# Tuning a nanobody against bacteriohemerythrin

The starting design was a 119-residue nanobody set against a helical face of bacteriohemerythrin, a bacterial non-heme iron protein. Every structure and outcome here reflects how a predictive model saw the interface, and none came from an experiment.

Target sequence: MQRFAWTEQLQTGVPMIDIQHKELVCAVNDLADAIEQGRGSAAIKQLIAFMKYYAEWHFGNEESCAEKYQCPLAEVNRCAHKQFIEMIEELQQQYRDSQADAAIATQIHGKLADWLVNHIMKIDKQIGQHICAHASG

Starting nanobody: QVQLQESGGGLVQSGGSLRLSCAASRNISSFHDVGWYRQAPGNQRELVASIFLLGGILYVDSVKGRFTISRDIAENTVYLQMNSLNPEDTAVYYCKGQEYTGRGNFDYWGKGTQVTVSS

Modelled complex:
């Protein structure tokens, strides 16, 4: 399974957000490790649940920041965040319904990883640029 | 109800050191981050340093290289080691924990500890 190295290309320029993104990348890689090491369904369920709760916390902070600085993408970002949480919940249900099928766990990892990187690159960096331009003034 | 208790503040000469402690009444790992903030008279409260659930650490530029944040999970305590203090570091220092409960992010603040750096 693919792992993601944290790179400067993922930086938004908002230090609090960047640390939280880095921790999410670490969590995605931990999920990949658990799947490849065969740690069992309890460990995989716990890691997916952790990622969901960490993401919800992180989204709350990011949305508050975007609202505070009146970022143009604030509502697009909030909508994308809601869709991500719904996707995780559907994937958690699918994993349970499959009786913890390893192929479903691999699919979950791929979807979480792809979403996270694309969301940072397409939305969060623009929010970061806006915040940085307005926080100094 | 969570209680965060700061200690370790006091009066110190410029160039000196202090170590602040933030003791939590519950498992410190229940917070997604724990941070130190400071407020000088007439100013807004500002972030100083924060430690995150997976061990990520953030410092503001004005304290980098002088302050070190650390966490002792067994003692339910977060520390701020402050070295090379200068009068601009004079403030009330607050500990803040933030958690997510499924219904939103919630801040828990300590009551603060005074740090005074004399010239």
């Amino acid at each position: 399974m693919q792992r993601f190295a944290w790179t400067e290309q993922l930086q938004t320029g908002v230090p609090m957000i960047d640390i939280q993104h880095k921790e999410l990348v670490c969590a995605v890689n931990d999920l990949a490790d658990a799947i490849e090491q065969g740690r069992g369904s309890a460990a995989i369920k716990q890691l997916i649940a952790f990622m969901k709760y960490y993401a919800e916390w992180h989204f709350g902070n990011e949305e508050s920041c975007a609202e505070k600085y009146q970022c143009p993408l604030a509502e697009v970002n909030r909508c994308a965040h809601k869709q991500f949480i719904e996707m995780i919940e559907e994937l958690q249900q699918q994993y349970r319904d499959s009786q913890a099928d390893a192929a479903i766990a691999t699919q979950i990892h791929g979807k979480l990883a792809d979403w996270l990187v694309n969301h940072i690159m397409k939305i969060d960096k623009q929010i970061g640029q806006h915040i940085c331009a307005h926080a100094s003034g | 109800q969570v209680q965060l208790q700061e200690s370790g503040g006091g009066l110190v000469q410029s160039g000196g050191s202090l170590r602040l402690s933030c003791a939590a009444s519950r498992n410190i790992s229940s917070f997604h981050d724990v941070g130190w903030y400071r407020q000088a008279p007439g100013n807004q409260r500002e972030l100083v340093a924060s430690i995150f659930l997976l061990g990520g650490i953030l410092y503001v530029d004005s304290v980098k290289g002088r302050f070190t944040i650390s966490r002792d999970i067994a003692e339910n305590t977060v520390y701020l080691q402050m070295n090379s203090l200068n009068p601009e570091d004079t403030a009330v220092y607050y500990c803040k924990g933030q958690e997510y409960t499924g219904r939103g992010n919630f801040d828990y603040w300590g009551k603060g500890t005074q740090v005074t750096v004399s010239s």

Residues are numbered sequentially along each chain, without an antibody numbering scheme.

In the starting model, CDR2 covered one side of the site. Its Phe52 lay across the target's Met16, Ile19, Gln20, Glu23 and Trp57, while the backbone of Leu54, Gly55 and Gly56 hydrogen-bonded to the target's Glu23. Nanobody Leu53 touched target Phe50 and Tyr54, and framework Leu47 reached target Met16.

The other loops gathered around the target's Trp57, which met His32 and Asp33 from CDR1 and Gln98, Tyr100 and Asn105 from CDR3. Each candidate carried replacements in the nanobody and was compared with the running best, initially this design.

## 1. Position 102

With p.Gly102Lys in CDR3, predicted affinity decreased sharply. The glycine had made no consistent contact with the target, yet the lysine version could not be placed reliably. Lost contacts do not explain this, though the loop may have needed glycine's flexibility or small size.

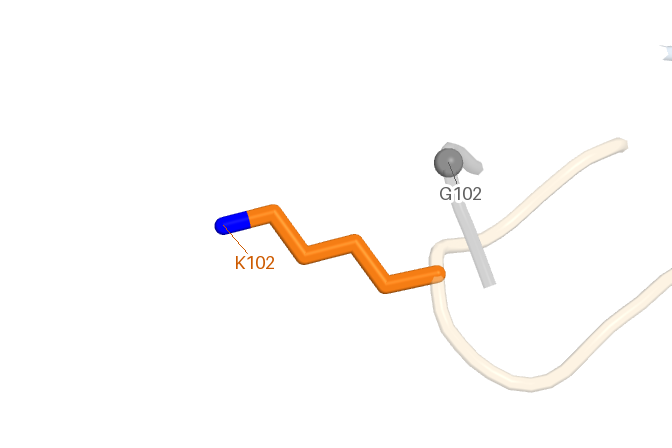
The p.Gly102Lys site, with no target residue near enough to draw; close-ups show old side chains in gray, new ones in orange and target residues in blue. The close-ups each come from a single predicted structure, whose polar contacts are dashed; some don't hold up in repeat predictions, and the text doesn't count them.

## 2. Position 32

The CDR1 replacement p.His32Phe scored about level with the running best. Histidine had rested against the target's Tyr54 and Trp57, and phenylalanine added Tyr53, but nanobody Leu53 lost touch with target Tyr54. The gain and loss may have cancelled, and the starting design stayed.

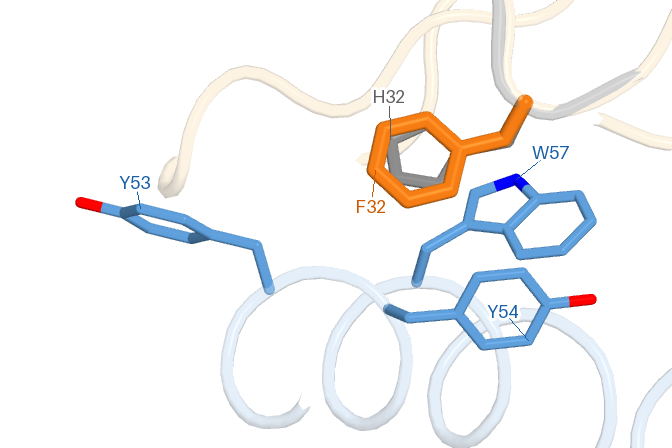
The p.His32Phe replacement beside target Tyr53, Tyr54 and Trp57.

## 3. Position 58

The candidate carrying p.Leu58Trp in CDR2 scored far below the running best. Leucine had sat on the target's Pro15 and Met16, whereas tryptophan left the complex without a dependable pose. The larger ring apparently did not suit the interface as it was then arranged.

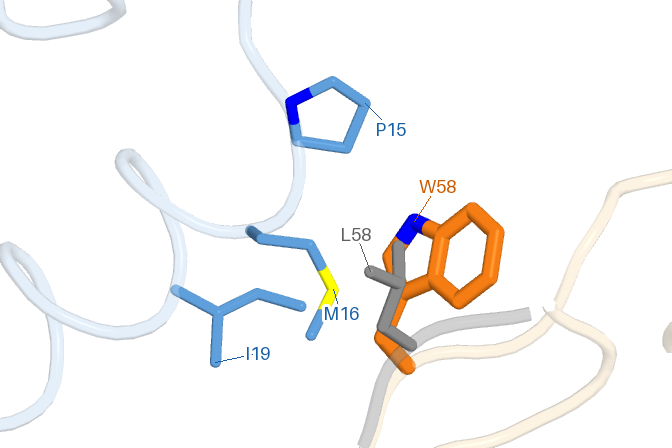
The p.Leu58Trp replacement with target Pro15, Met16 and Ile19.

## 4. Positions 55 and 99

Pairing p.Gly55His in CDR2 with p.Glu99Trp in CDR3 brought a large decrease in predicted affinity. Gly55 had offered a backbone hydrogen bond to target Glu23, and Glu99 had only grazed target Trp57. No convincing pose remained. Histidine may have distorted the glycine-rich turn, but either replacement could have been responsible.

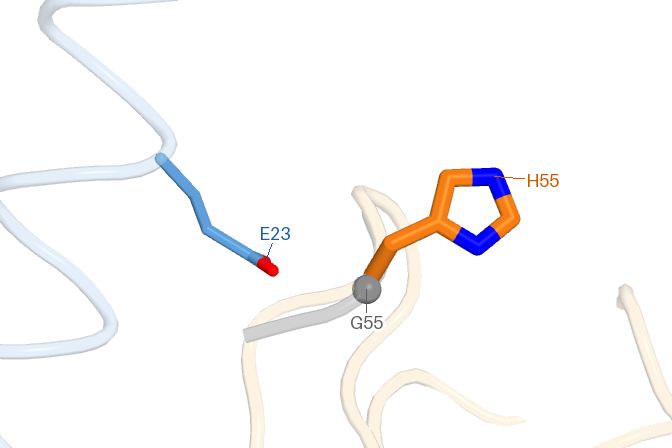
The p.Gly55His replacement next to target Glu23.

## 5. Position 32

With p.His32Tyr, the design scored far below the running best. Histidine's contacts with target Tyr54 and Trp57 gave way to an uncertain placement. Tyrosine differs from the tolerated phenylalanine by only a hydroxyl, which may have been awkward in these surroundings, though the contacts did not show why.

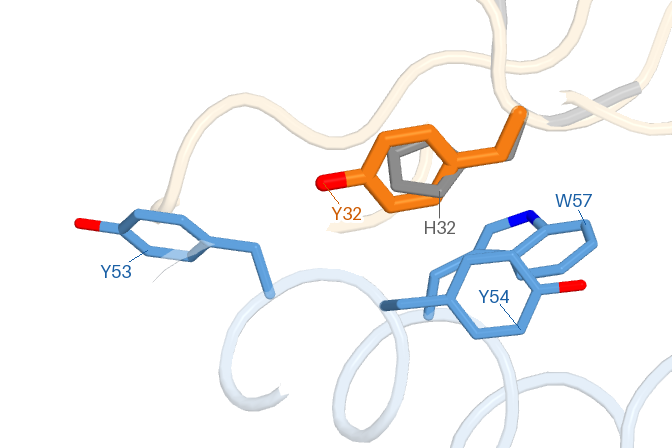
The p.His32Tyr replacement among target Tyr53, Tyr54 and Trp57.

## 6. Position 33

Predicted affinity increased with p.Asp33Val in CDR1. Both side chains lay against the target's Trp57, but valine offers that ring a nonpolar surface and probably avoided the cost of partly burying a charge.

The gain came despite losses elsewhere: nanobody Leu58 left target Met16, Gln98 lost its hydrogen bond to target Asn61, and Asn105 lost its bond to the backbone of target Trp57. Val33 was carried forward in the new running best.

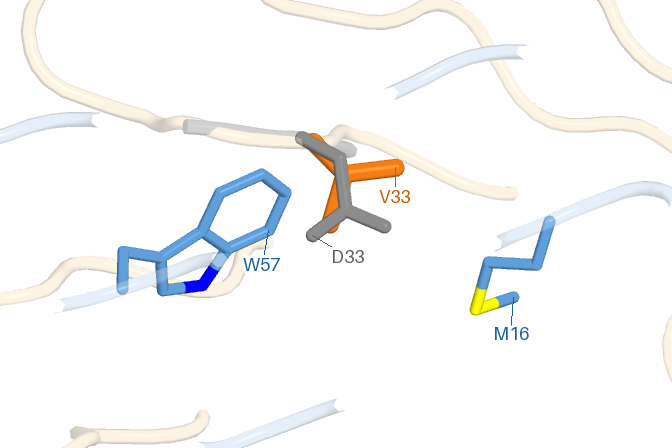
The p.Asp33Val replacement with target Met16 and Trp57.

## 7. Positions 52 and 58

Together, p.Phe52Glu and p.Leu58Val in CDR2 scored far below the running best. Phe52 had spanned target Met16, Ile19, Gln20 and Trp57, while Leu58 now rested on Ile19. The candidate had no trustworthy pose. Putting a charge on this largely greasy patch was a plausible cause, although the shorter valine may also have contributed.

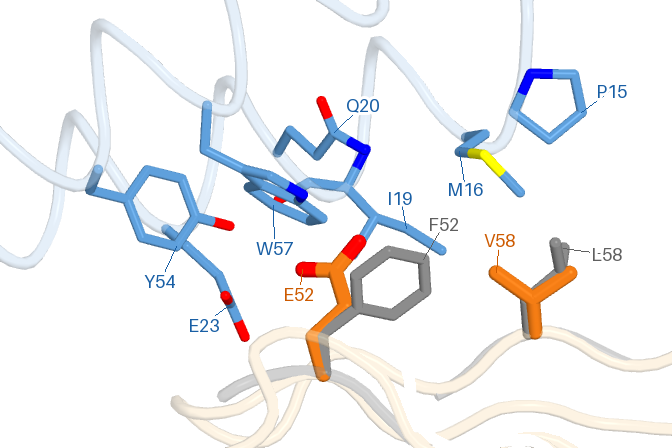
The p.Phe52Glu and p.Leu58Val variant laid onto the earlier pose, with target residues including Met16, Ile19, Gln20, Glu23 and Trp57.

## 8. Position 54

After p.Leu54Phe in CDR2, predicted affinity decreased. Phenylalanine preserved leucine's backbone hydrogen bond to target Glu23 and its packing against Glu23 and Phe50, and it also reached Cys26 and Ala27. Nanobody Leu53 even gained a backbone bond to Glu23. The extra contacts leave the decline unexplained, though a rigid ring may have fitted less comfortably than leucine.

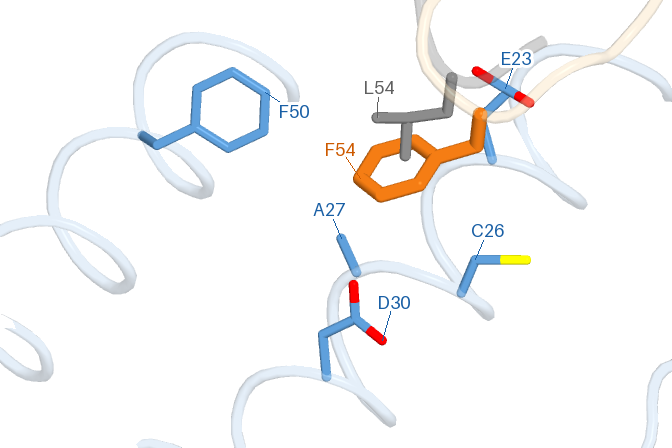
The p.Leu54Phe replacement near target Glu23, Cys26, Ala27, Asp30 and Phe50.

## 9. Position 32

Tried again with Val33 in place, p.His32Phe scored above the running best. Histidine and phenylalanine both touched target Tyr53, Tyr54 and Trp57 here, and nanobody Leu53 again lost target Tyr54, so no new contact accounted for the gain. A nonpolar ring may have suited this aromatic cluster better once its neighbor was uncharged. Phe32 joined Val33 in the running best.

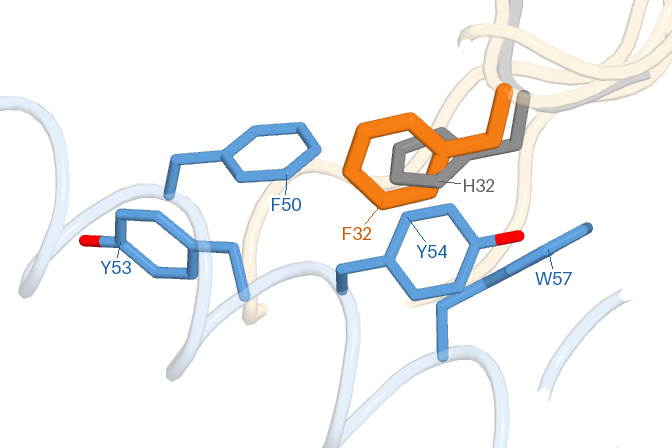
The p.His32Phe replacement with target Phe50, Tyr53, Tyr54 and Trp57.

## 10. Position 54

Predicted affinity decreased steeply with p.Leu54Asp. Leucine had leaned on target Phe50 and Glu23 while its backbone bonded to that glutamate, but the aspartate version found no reliable pose. It probably gave up useful nonpolar packing while bringing two negative charges together.

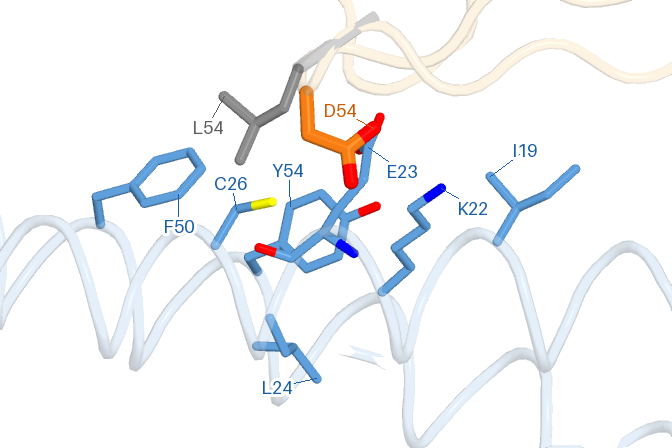
The p.Leu54Asp variant laid onto the earlier pose, with target residues including Glu23, Cys26 and Phe50.

## 11. Positions 57 and 100

A candidate combining p.Ile57Pro in CDR2 and p.Tyr100Gly in CDR3 scored far below the running best. Nanobody Ile57 had only brushed target Ile19, whereas Tyr100 had packed against target Tyr53, Glu56 and Trp57 and hydrogen-bonded to Glu56. The pose became uncertain. Removing the tyrosine looked costly, but proline could also have bent CDR2 out of shape.

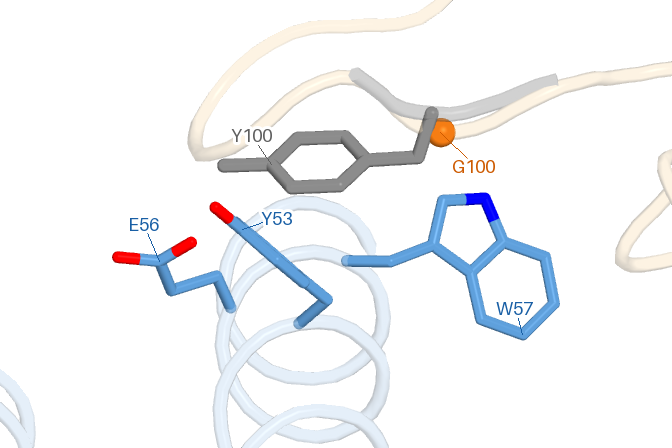
The p.Tyr100Gly site, with the variant laid onto the earlier pose beside target Tyr53, Glu56 and Trp57.

## 12. Positions 100 and 102

The CDR3 pair p.Tyr100Phe and p.Gly102Ala produced a large decrease in predicted affinity. Phe100 kept target Tyr53 but lost the packing on Glu56 and Trp57 and, lacking a hydroxyl, the hydrogen bond to Glu56. Gly102 had skimmed target Tyr53 and Glu56, while alanine skimmed only Tyr53. The hydroxyl may have anchored the ring, or alanine may have shifted the loop; this pair could not separate the two.

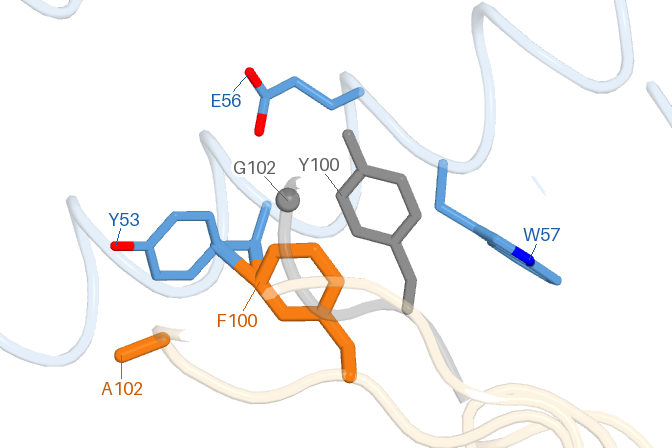
The p.Tyr100Phe and p.Gly102Ala replacements with target Tyr53, Glu56 and Trp57.

## 13. Position 32

Predicted affinity was essentially unchanged by p.Phe32Tyr. Tyrosine met the same target residues, Tyr53, Tyr54 and Trp57, and nanobody Leu53 regained target Tyr54. The residue that had fared badly beside Asp33 was thus tolerated beside Val33, suggesting that its neighbor mattered. The running best kept Phe32.

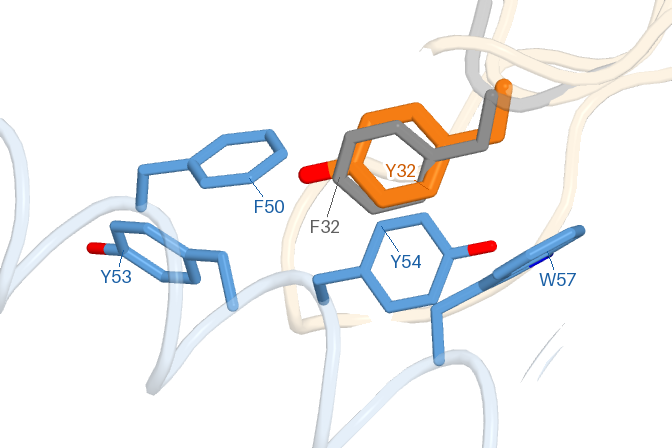
The p.Phe32Tyr replacement beside target Phe50, Tyr53, Tyr54 and Trp57.

## 14. Position 32

The p.Phe32Trp candidate scored far below the running best. Tryptophan still touched target Tyr53, Tyr54 and Trp57, so the contacts alone gave no explanation. Its fused rings may have been too bulky to settle well where a single ring had fitted.

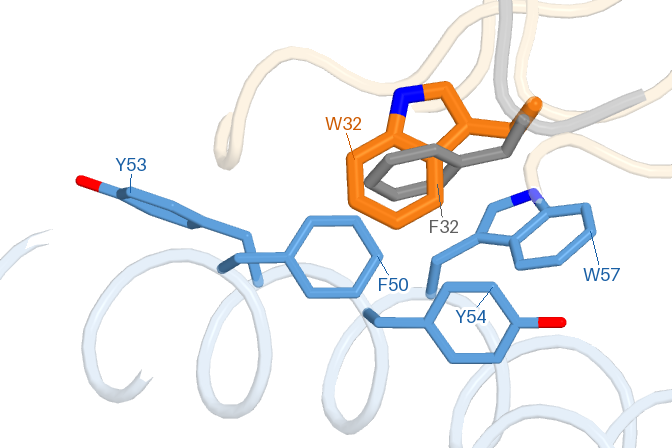
The p.Phe32Trp replacement among target Phe50, Tyr53, Tyr54 and Trp57.

## 15. Positions 53 and 58

With p.Leu53Val and p.Leu58Trp in CDR2, predicted affinity increased greatly. Leu53 had touched only target Phe50, while valine reached Tyr54 as well. Trp58 covered target Met16 along with Ile19, which leucine had already met, and nanobody Phe52 regained its contact with target Glu23.

The smaller valine may have let the loop settle so that tryptophan could spread over the nonpolar patch. However, Trp58 had fared badly in the starting design, and positions 32 and 33 had changed since then too, so neither replacement can take the credit alone. Both were kept.

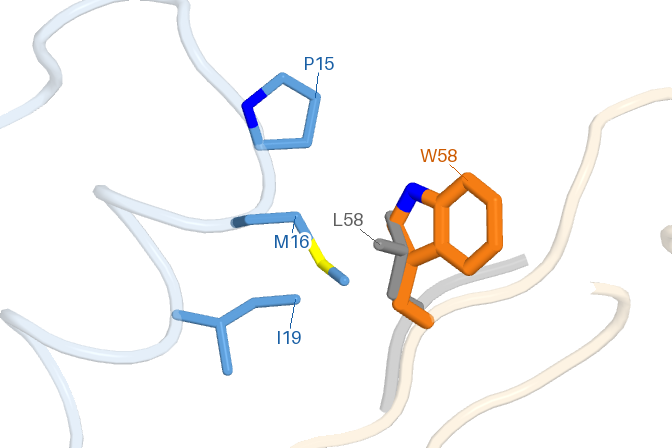
The p.Leu58Trp replacement with target Pro15, Met16 and Ile19.

## The final design

The best design overall carried p.His32Phe, p.Asp33Val, p.Leu53Val and p.Leu58Trp. It scored far above the start, with a confidently predicted interface.

Final nanobody: QVQLQESGGGLVQSGGSLRLSCAASRNISSFFVVGWYRQAPGNQRELVASIFVLGGIWYVDSVKGRFTISRDIAENTVYLQMNSLNPEDTAVYYCKGQEYTGRGNFDYWGKGTQVTVSS

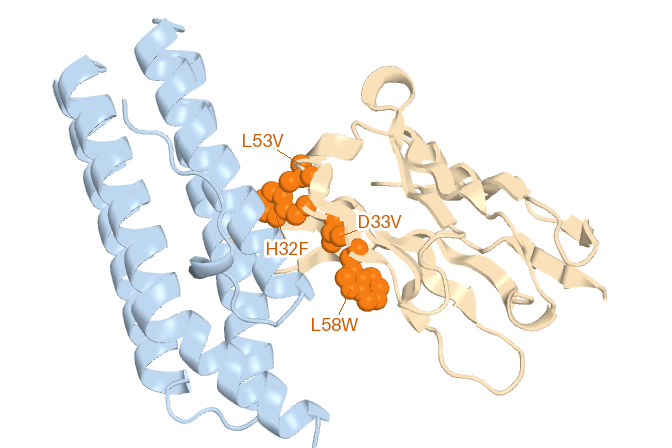
The whole final complex, with the target in pale blue, the nanobody in pale orange and the changed side chains as orange spheres.

## What this target wants

The predictions favored nonpolar cover for the target's aromatic cluster of Phe50, Tyr53, Tyr54 and Trp57. On the nanobody, that meant an uncharged valine at 33 and, beside it, a single ring at 32, either phenylalanine or tyrosine. Around the target's Met16 and Ile19, the favored design retained Phe52 and added Trp58, which succeeded only in the company of Val53, Phe32 and Val33.

The main polar anchors were the nanobody's backbone at 54 to 56 bonding to target Glu23, Tyr100 bonding to target Glu56, and Gln98 bonding to target Trp57. Leucine was preferred at 54, and the predictions supported leaving Gly55, Tyr100 and Gly102 alone, although much of that evidence came from paired replacements.

They argued against tryptophan at 32, phenylalanine or aspartate at 54, lysine at 102 and, less certainly, glutamate at 52. Across the site, they favored side chains that suited both the target and their own neighbors, and extra contacts alone did not guarantee a gain.